Mutating a minibinder against a CdiI immunity protein domain

The target was a CdiI immunity protein domain-containing protein from Actinomycetes.

Target sequence, possibly a single domain of the protein: MANIDSDGQLVYLARAYFHQDYDLEAPTPIDVVHTFRDDEPPADVELLKEELRSVVASHPSEDELALLWLKEADAAYDPRDDGLTMTEWFRQMLGALSQATG

Starting minibinder sequence: SPVTEREKREIREDVERLRRYGEVRDVRELFEKYAGDEDKLRFFRRTFYKILPGFEEFIEEFERVKEEYRR

Predicted complex (target, then binder):
């Protein structure tokens, strides 16, 4: 797995949005991602999409994604508690960011 | 209520001062300034991680203070 960019948008999403009280940001984890899409500059949304595409394109293992999301990015939400694989979660985030607001 | 542009500017200036001149112990005081207003605290949290992502000591202190004020 490539080194995570500590100044990138994925780390920012994880720390600023998926903090310990992320359930106060939105009703569901995917709605937290919608909040990022809606509240952040369009250029930063595009950067996050590029980061997510790059991660997915590297064909990471489930363990690599869990390390990336939970440990390196320090997100407080573990998608596996909702029955998702890490790959499914990363693809859901990319999908949510690619939807028009509304 | 939504955070005004003046309030956003104030929050950005506060975090930038922390980055340039602050000490780790100053994180708590700044957090306490905004903790009473959930909209300001949300914007402050976002601003903190945008300006200070590589400053591990500040991040660690911020997380500690956050946990004390959780819920």
């Amino acid at each position: 797995m490539a080194n995570i960019d500590s100044d990138g948008q994925l780390v920012y999403l994880a720390r600023a949005y998926f903090h310990q009280d992320y359930d106060l940001e939105a009703p569901t984890p995917i709605d937290v991602v919608h909040t990022f899409r809606d509240d952040e500059p369009p250029a930063d949304v595009e950067l996050l999409k590029e980061e997510l595409r790059s991660v997915v394109a590297s064909h990471p293992s489930e363990d690599e994604l869990a390390l990336l999301w939970l440990k390196e990015a320090d997100a407080a939400y573990d998608p596996r508690d909702d029955g998702l694989t890490m790959t499914e979660w990363f693809r859901q985030m990319l999908g949510a960011l690619s939807q028009a607001t509304g | 209520s939504p955070v005004t542009e003046r309030e956003k500017r104030e929050i950005r200036e506060d975090v930038e001062r922390l980055r340039r001149y602050g000490e780790v112990r100053d994180v708590r005081e700044l957090f306490e300034k905004y903790a009473g207003d959930e909209d300001k605290l949300r914007f402050f949290r976002r601003t903190f991680y945008k300006i200070l992502p590589g400053f591990e000591e500040f991040i660690e202190e911020f997380e500690r203070v956050k946990e004390e004020y959780r819920r």

However plausible they look, the structures and binding effects described here were computed, not measured.

The first mutant introduced Arg46Trp into the starting design, which served as the initial template. Arg46, in the binder's third helix, lay against the target's Tyr12 and Tyr17, hydrogen-bonded to Tyr17, and formed salt bridges with Glu25 and Asp39. The mutation was predicted to be severely damaging and was discarded. No reliable binding mode emerged, but a rigid, neutral indole was probably a poor substitute for a flexible cation among acidic residues.

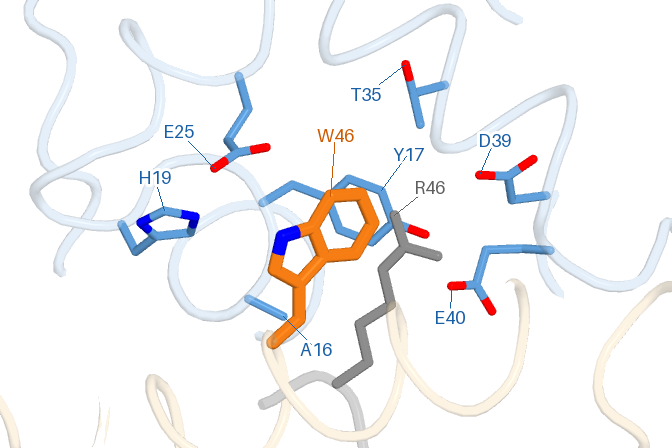
Arg46Trp, with the old side chain in gray, the new one in orange, and target residues including Tyr17, Glu25 and Asp39 in blue. The close-ups each come from a single predicted structure, whose polar contacts are dashed; only those that persist from model to model count as bonds in the text.

Arg70His changed a residue in the binder's fourth helix that rested on the target's Asp21 and formed a salt bridge with it. This was predicted to be damaging, so the template kept Arg70. The mutant could not be placed on the target with confidence. Histidine is shorter than arginine and mostly uncharged at neutral pH, so it likely could not maintain the ion pair.

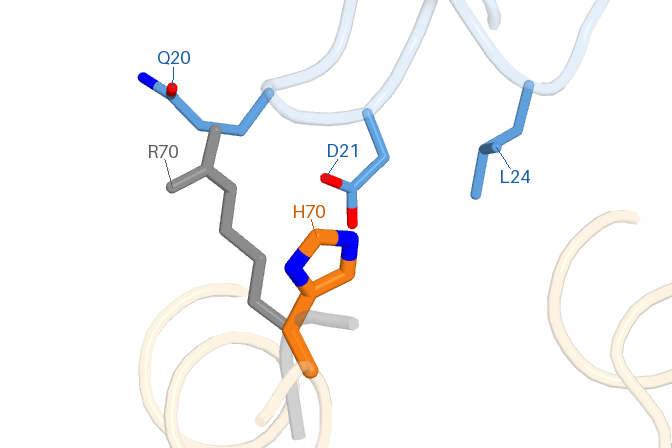
Arg70His overlaid on the template's pose, with target residues Gln20, Asp21 and Leu24.

In the binder's first helix, Val15Ile added a methylene group to a side chain with no consistent target contact. The change was predicted to be damaging and was dropped. The modelled complex was uncertain, and contacts did not explain the result. One possibility is that the extra bulk disturbed the packing of the binder's own helices.

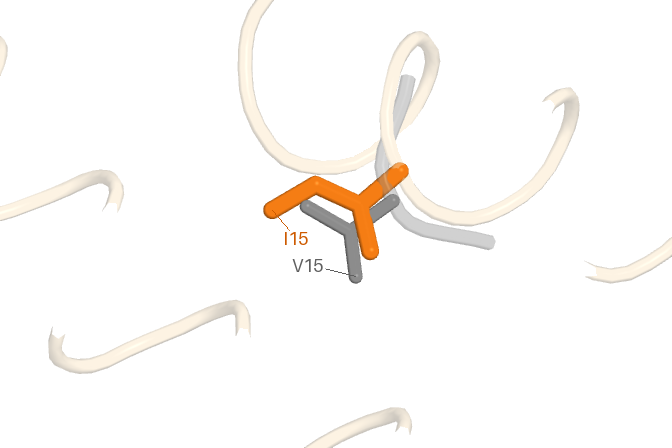
Val15Ile in the binder, with no target residue near enough to be drawn.

Arg46Met placed a flexible, uncharged side chain where the binder's arginine had engaged the target's Tyr12, Tyr17, Glu25 and Asp39. It was predicted to be highly damaging, and the template stood. No dependable pose was found. Methionine can imitate the hydrocarbon stem of arginine but not its guanidinium tip, which suggested that nonpolar contact with the tyrosines was not enough here.

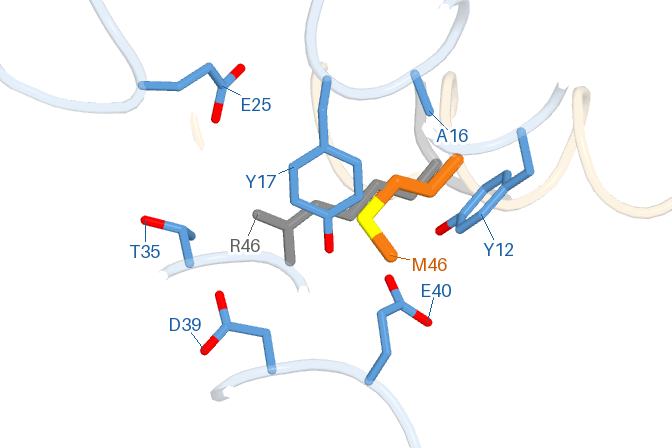
Arg46Met on the template's pose, among target residues including Tyr12, Tyr17, Glu25 and Asp39.

With Arg70Tyr, an aromatic ring replaced the binder's salt-bridge partner for target Asp21. The prediction was that the swap would be damaging, and it was not adopted. The binder's placement was too uncertain to assign new contacts. Tyrosine can donate a hydrogen bond to a carboxylate, but at this position that apparently did not make up for the lost charge.

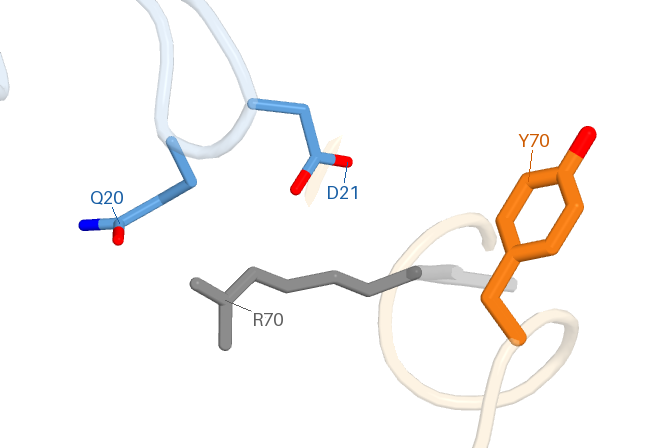
Arg70Tyr superimposed on the template's pose, beside target Gln20 and Asp21.

Arg70Val put a small, branched side chain at the same binder position, opposite target Asp21. It too was predicted to be damaging, leaving the template unchanged. Again there was no trustworthy complex. Valine cannot form a salt bridge and is a weak helix former, although the similar results with histidine and tyrosine pointed to the missing long, cationic side chain as the shared cause.

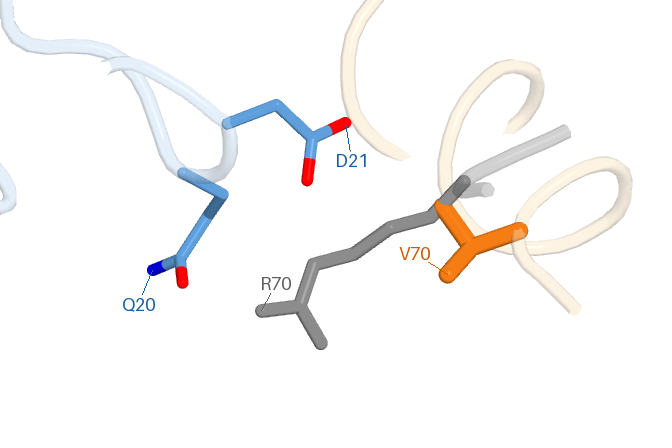
Arg70Val laid over the template's pose, with target Gln20 and Asp21.

The Arg46Val mutation shortened the binder side chain that had reached the target's Tyr12, Tyr17, Glu25 and Asp39. Predicted to be severely damaging, it was set aside. Its contacts could not be established. Large aromatic, flexible and small replacements had now fared alike, implying that position 46 depended on arginine's charge and hydrogen bonding more than on size alone.

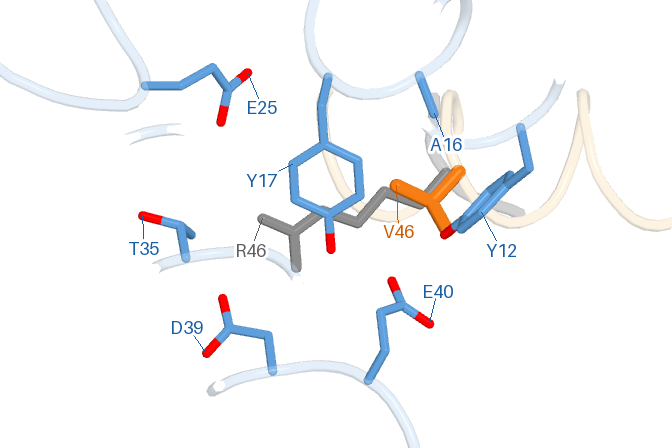
Arg46Val on the template's pose, with target residues including Tyr12, Tyr17, Glu25 and Asp39.

One turn farther along the third helix, Lys50Glu reversed a charge. The binder's lysine had leaned on target Tyr12 and paired with Glu40 and Asp44. The reversal was predicted to be very damaging, and Lys50 stayed. No convincing bound arrangement was obtained, plausibly because a carboxylate facing these acidic residues turned attraction into repulsion.

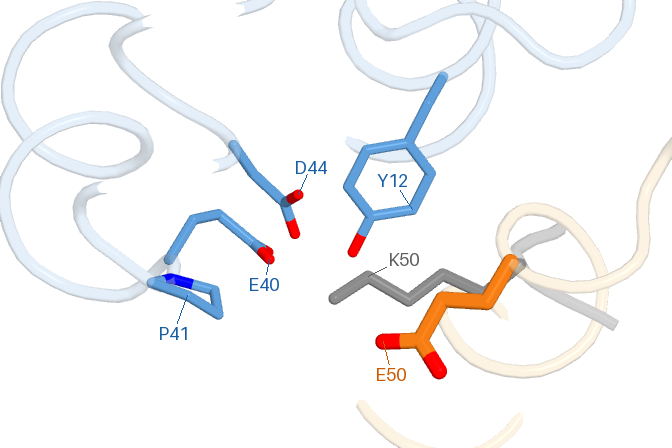
Lys50Glu overlaid on the template's pose, near target Tyr12, Glu40, Pro41 and Asp44.

Phe48Leu altered a residue that belonged to the binder's third helix but made no persistent contact with the target. This mutation was predicted to be strongly damaging and was not kept. The complex became uncertain, with no lost contact of Phe48 to account for it. The ring may have filled space within the binder and braced the helix that carried much of the interface.

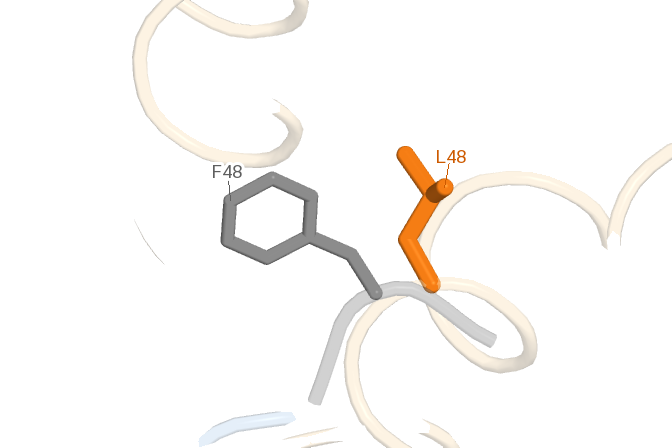
Phe48Leu in the binder, with no target residue within drawing distance.

In the fourth helix, Lys66Tyr replaced a binder lysine that only grazed the target's His19. The mutation was predicted to be advantageous, and this mutant became the template. Tyr66 lay against target Asp21 and hydrogen-bonded to it. Elsewhere, binder Arg42 gained close contact with target Glu25, while binder Arg45 lost its hydrogen bond to His19 and its salt bridge to Glu25. The ring and hydroxyl probably made better use of a nearly idle position, outweighing those losses.

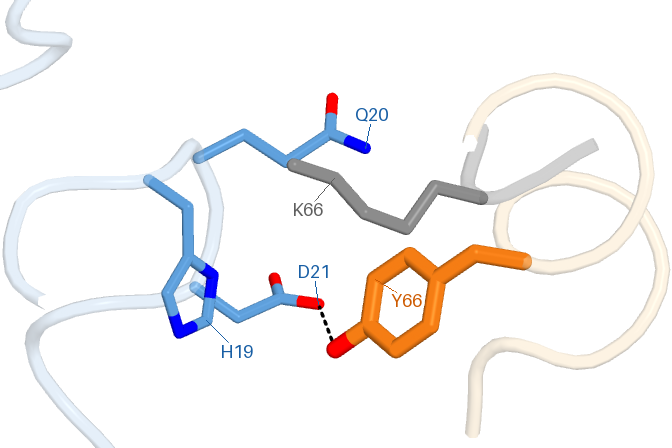
Lys66Tyr with target residues His19, Gln20 and Asp21.

On the template carrying Tyr66, Arg42Phe exchanged a third-helix arginine that pressed against target Glu25 and formed a salt bridge with it. The exchange was predicted to be tolerated, with essentially no net change, and the template retained Arg42. Phe42 contacted the target's His19, Leu24 and Glu25, while binder Arg46 lost its hydrogen bond to target Tyr17. Broader packing seemed to offset the lost polar interactions.

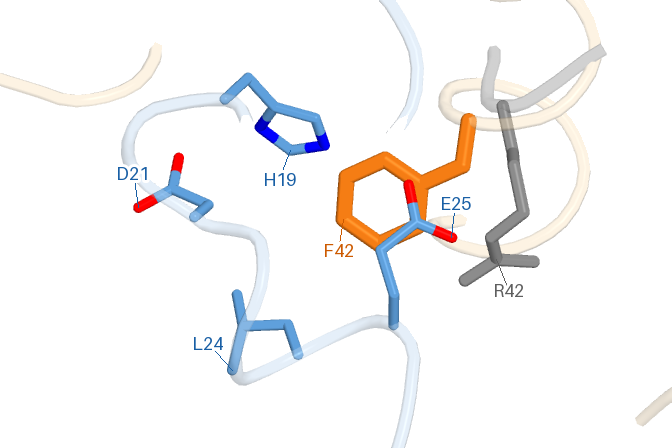
Arg42Phe with target residues His19, Asp21, Leu24 and Glu25.

Glu38Arg reversed a charge earlier in the binder's third helix, where the glutamate had no lasting target contact. It was predicted to be highly advantageous and joined Tyr66 in the template. Arg38 only brushed the target's Asp21 and Leu24, and binder Pro53 settled against target Asp7, as it had in the starting design. These modest contacts hardly explained so large a gain. A likely contribution was longer-range electrostatics, since a negative charge near an acidic surface had become positive.

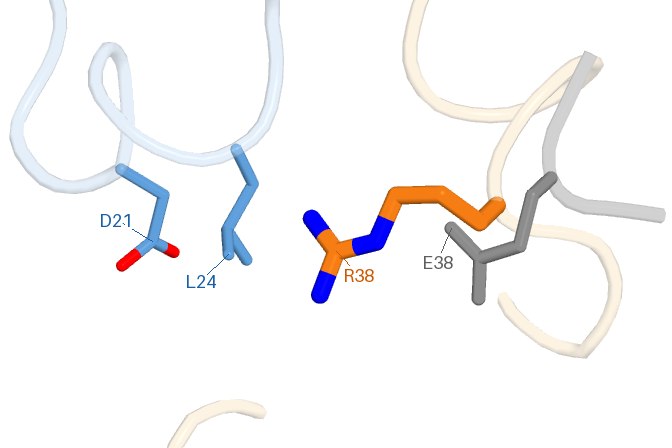
Glu38Arg beside target residues Asp21 and Leu24.

Phe55Lys, made on the Glu38Arg/Lys66Tyr template, changed a binder loop residue that had no regular contact with the target. The mutation was predicted to be damaging, so Phe55 remained. The lysine did not engage the target either, and nearby binder Pro53 lost its contact with target Asp7. Phenylalanine may have anchored the loop against the binder's body in a way that a charged side chain could not.

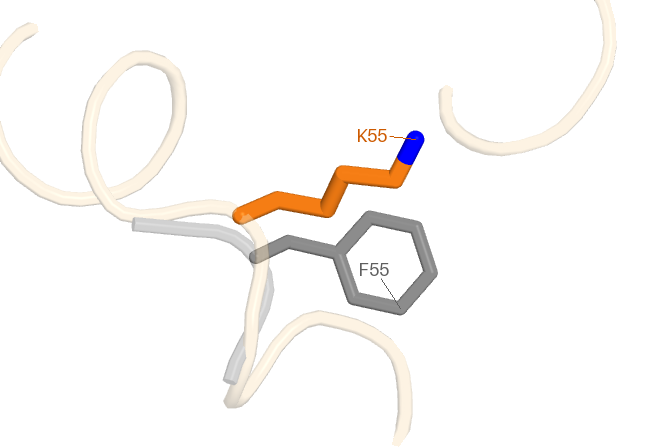
Phe55Lys in the binder, with no target residue close enough to show.

Tyr49Glu substituted an acid for the third-helix ring that sat against the target's Tyr12, Arg15 and Ala16. This was predicted to be severely damaging and was not carried forward. Glu49 still touched the same residues, and binder Glu63 gained a hydrogen bond to target Gln20, but binder Arg45 lost one to the backbone of target Arg15. Touching the same neighbors is not the same as suiting them: glutamate probably covered the patch less well and paid a price for partly burying its charge.

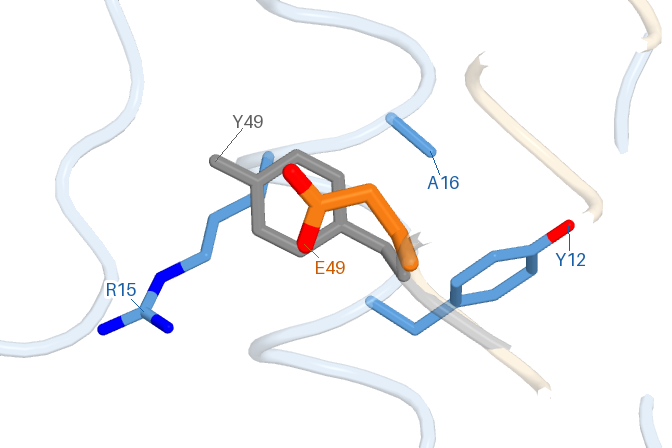
Tyr49Glu with target residues Tyr12, Arg15 and Ala16.

Gly54Asn added a side chain to a binder loop position that had only skimmed target Asp7. The addition was predicted to be tolerated but neutral, and the template kept glycine. Asn54 formed a hydrogen bond with Asp7. Such a bond at the rim of an interface competes with water, which may be why it brought no clear benefit.

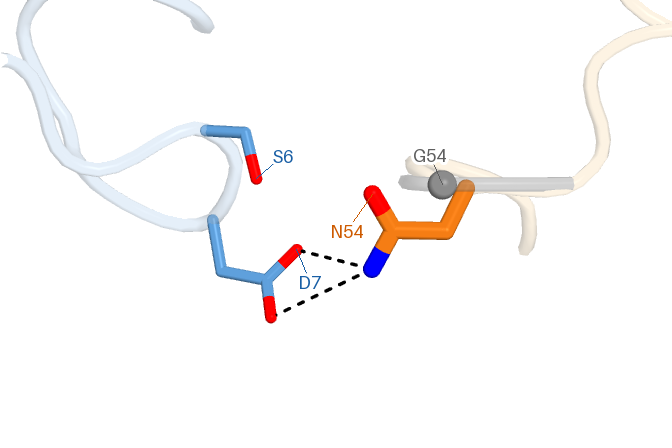
Gly54Asn next to target residues Ser6 and Asp7.

Glu67Gln removed the charge from a fourth-helix binder residue that hydrogen-bonded to target Gln20. Predicted to be tolerated, with little effect either way, it was not adopted. Gln67 made only glancing contact with Gln20. The original bond may have been worth little, or its loss may have been balanced by removing a negative charge near an acidic surface.

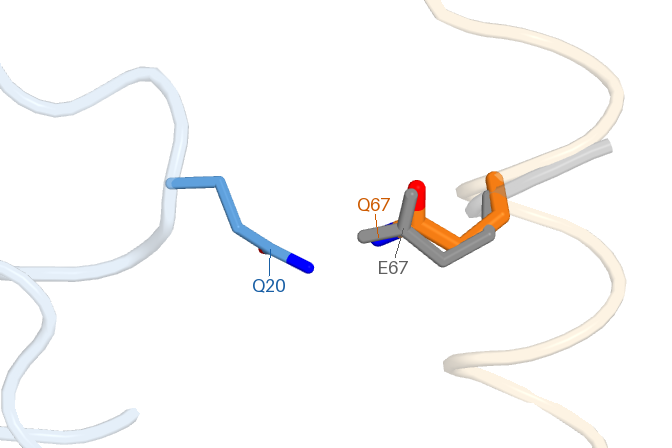
Glu67Gln with target residue Gln20.

The best design overall was Glu38Arg/Lys66Tyr. Relative to the starting design, this combination was predicted to be highly advantageous, and its interface was modelled with confidence.

Final sequence: SPVTEREKREIREDVERLRRYGEVRDVRELFEKYAGDRDKLRFFRRTFYKILPGFEEFIEEFERVYEEYRR

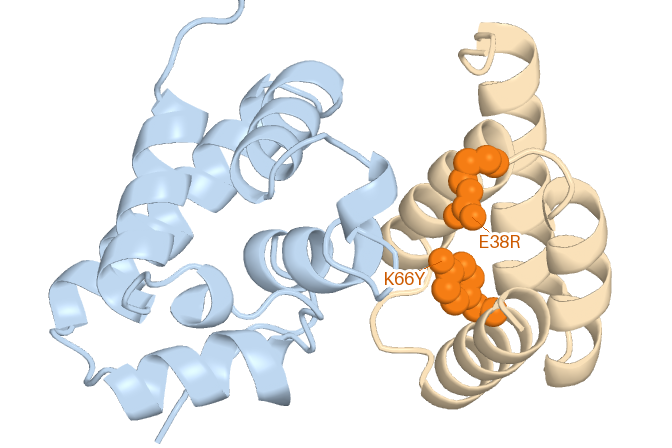
The whole final complex, with the target in pale blue, the binder in pale orange, and the Glu38Arg/Lys66Tyr side chains as orange spheres.

For this target, the predictions favored a binder whose third helix presented positive charges around an aromatic ring. Binder position 46 called for arginine, which in the final model contacted target Tyr12 and Tyr17 and paired with Asp39. Position 50 suited lysine, facing target Glu40 and Asp44, and position 49 suited tyrosine, covering target Tyr12, Arg15 and Ala16. Binder Arg45, never itself mutated, bonded to the backbone of target Arg15 and lay against Ala16 and His19. Arginine was much preferred to glutamate at binder position 38, while position 42 accepted arginine or phenylalanine. On the fourth helix, the favored partners for target Asp21 were Tyr66 and Arg70.

The predictions argued against acids at binder positions 49 and 50 and against uncharged replacements for Arg46 or Arg70. They also favored keeping the binder's Val15, Phe48 and Phe55, which probably supported its fold. Adding or removing a peripheral hydrogen bond, at binder position 54 or 67, made little predicted difference.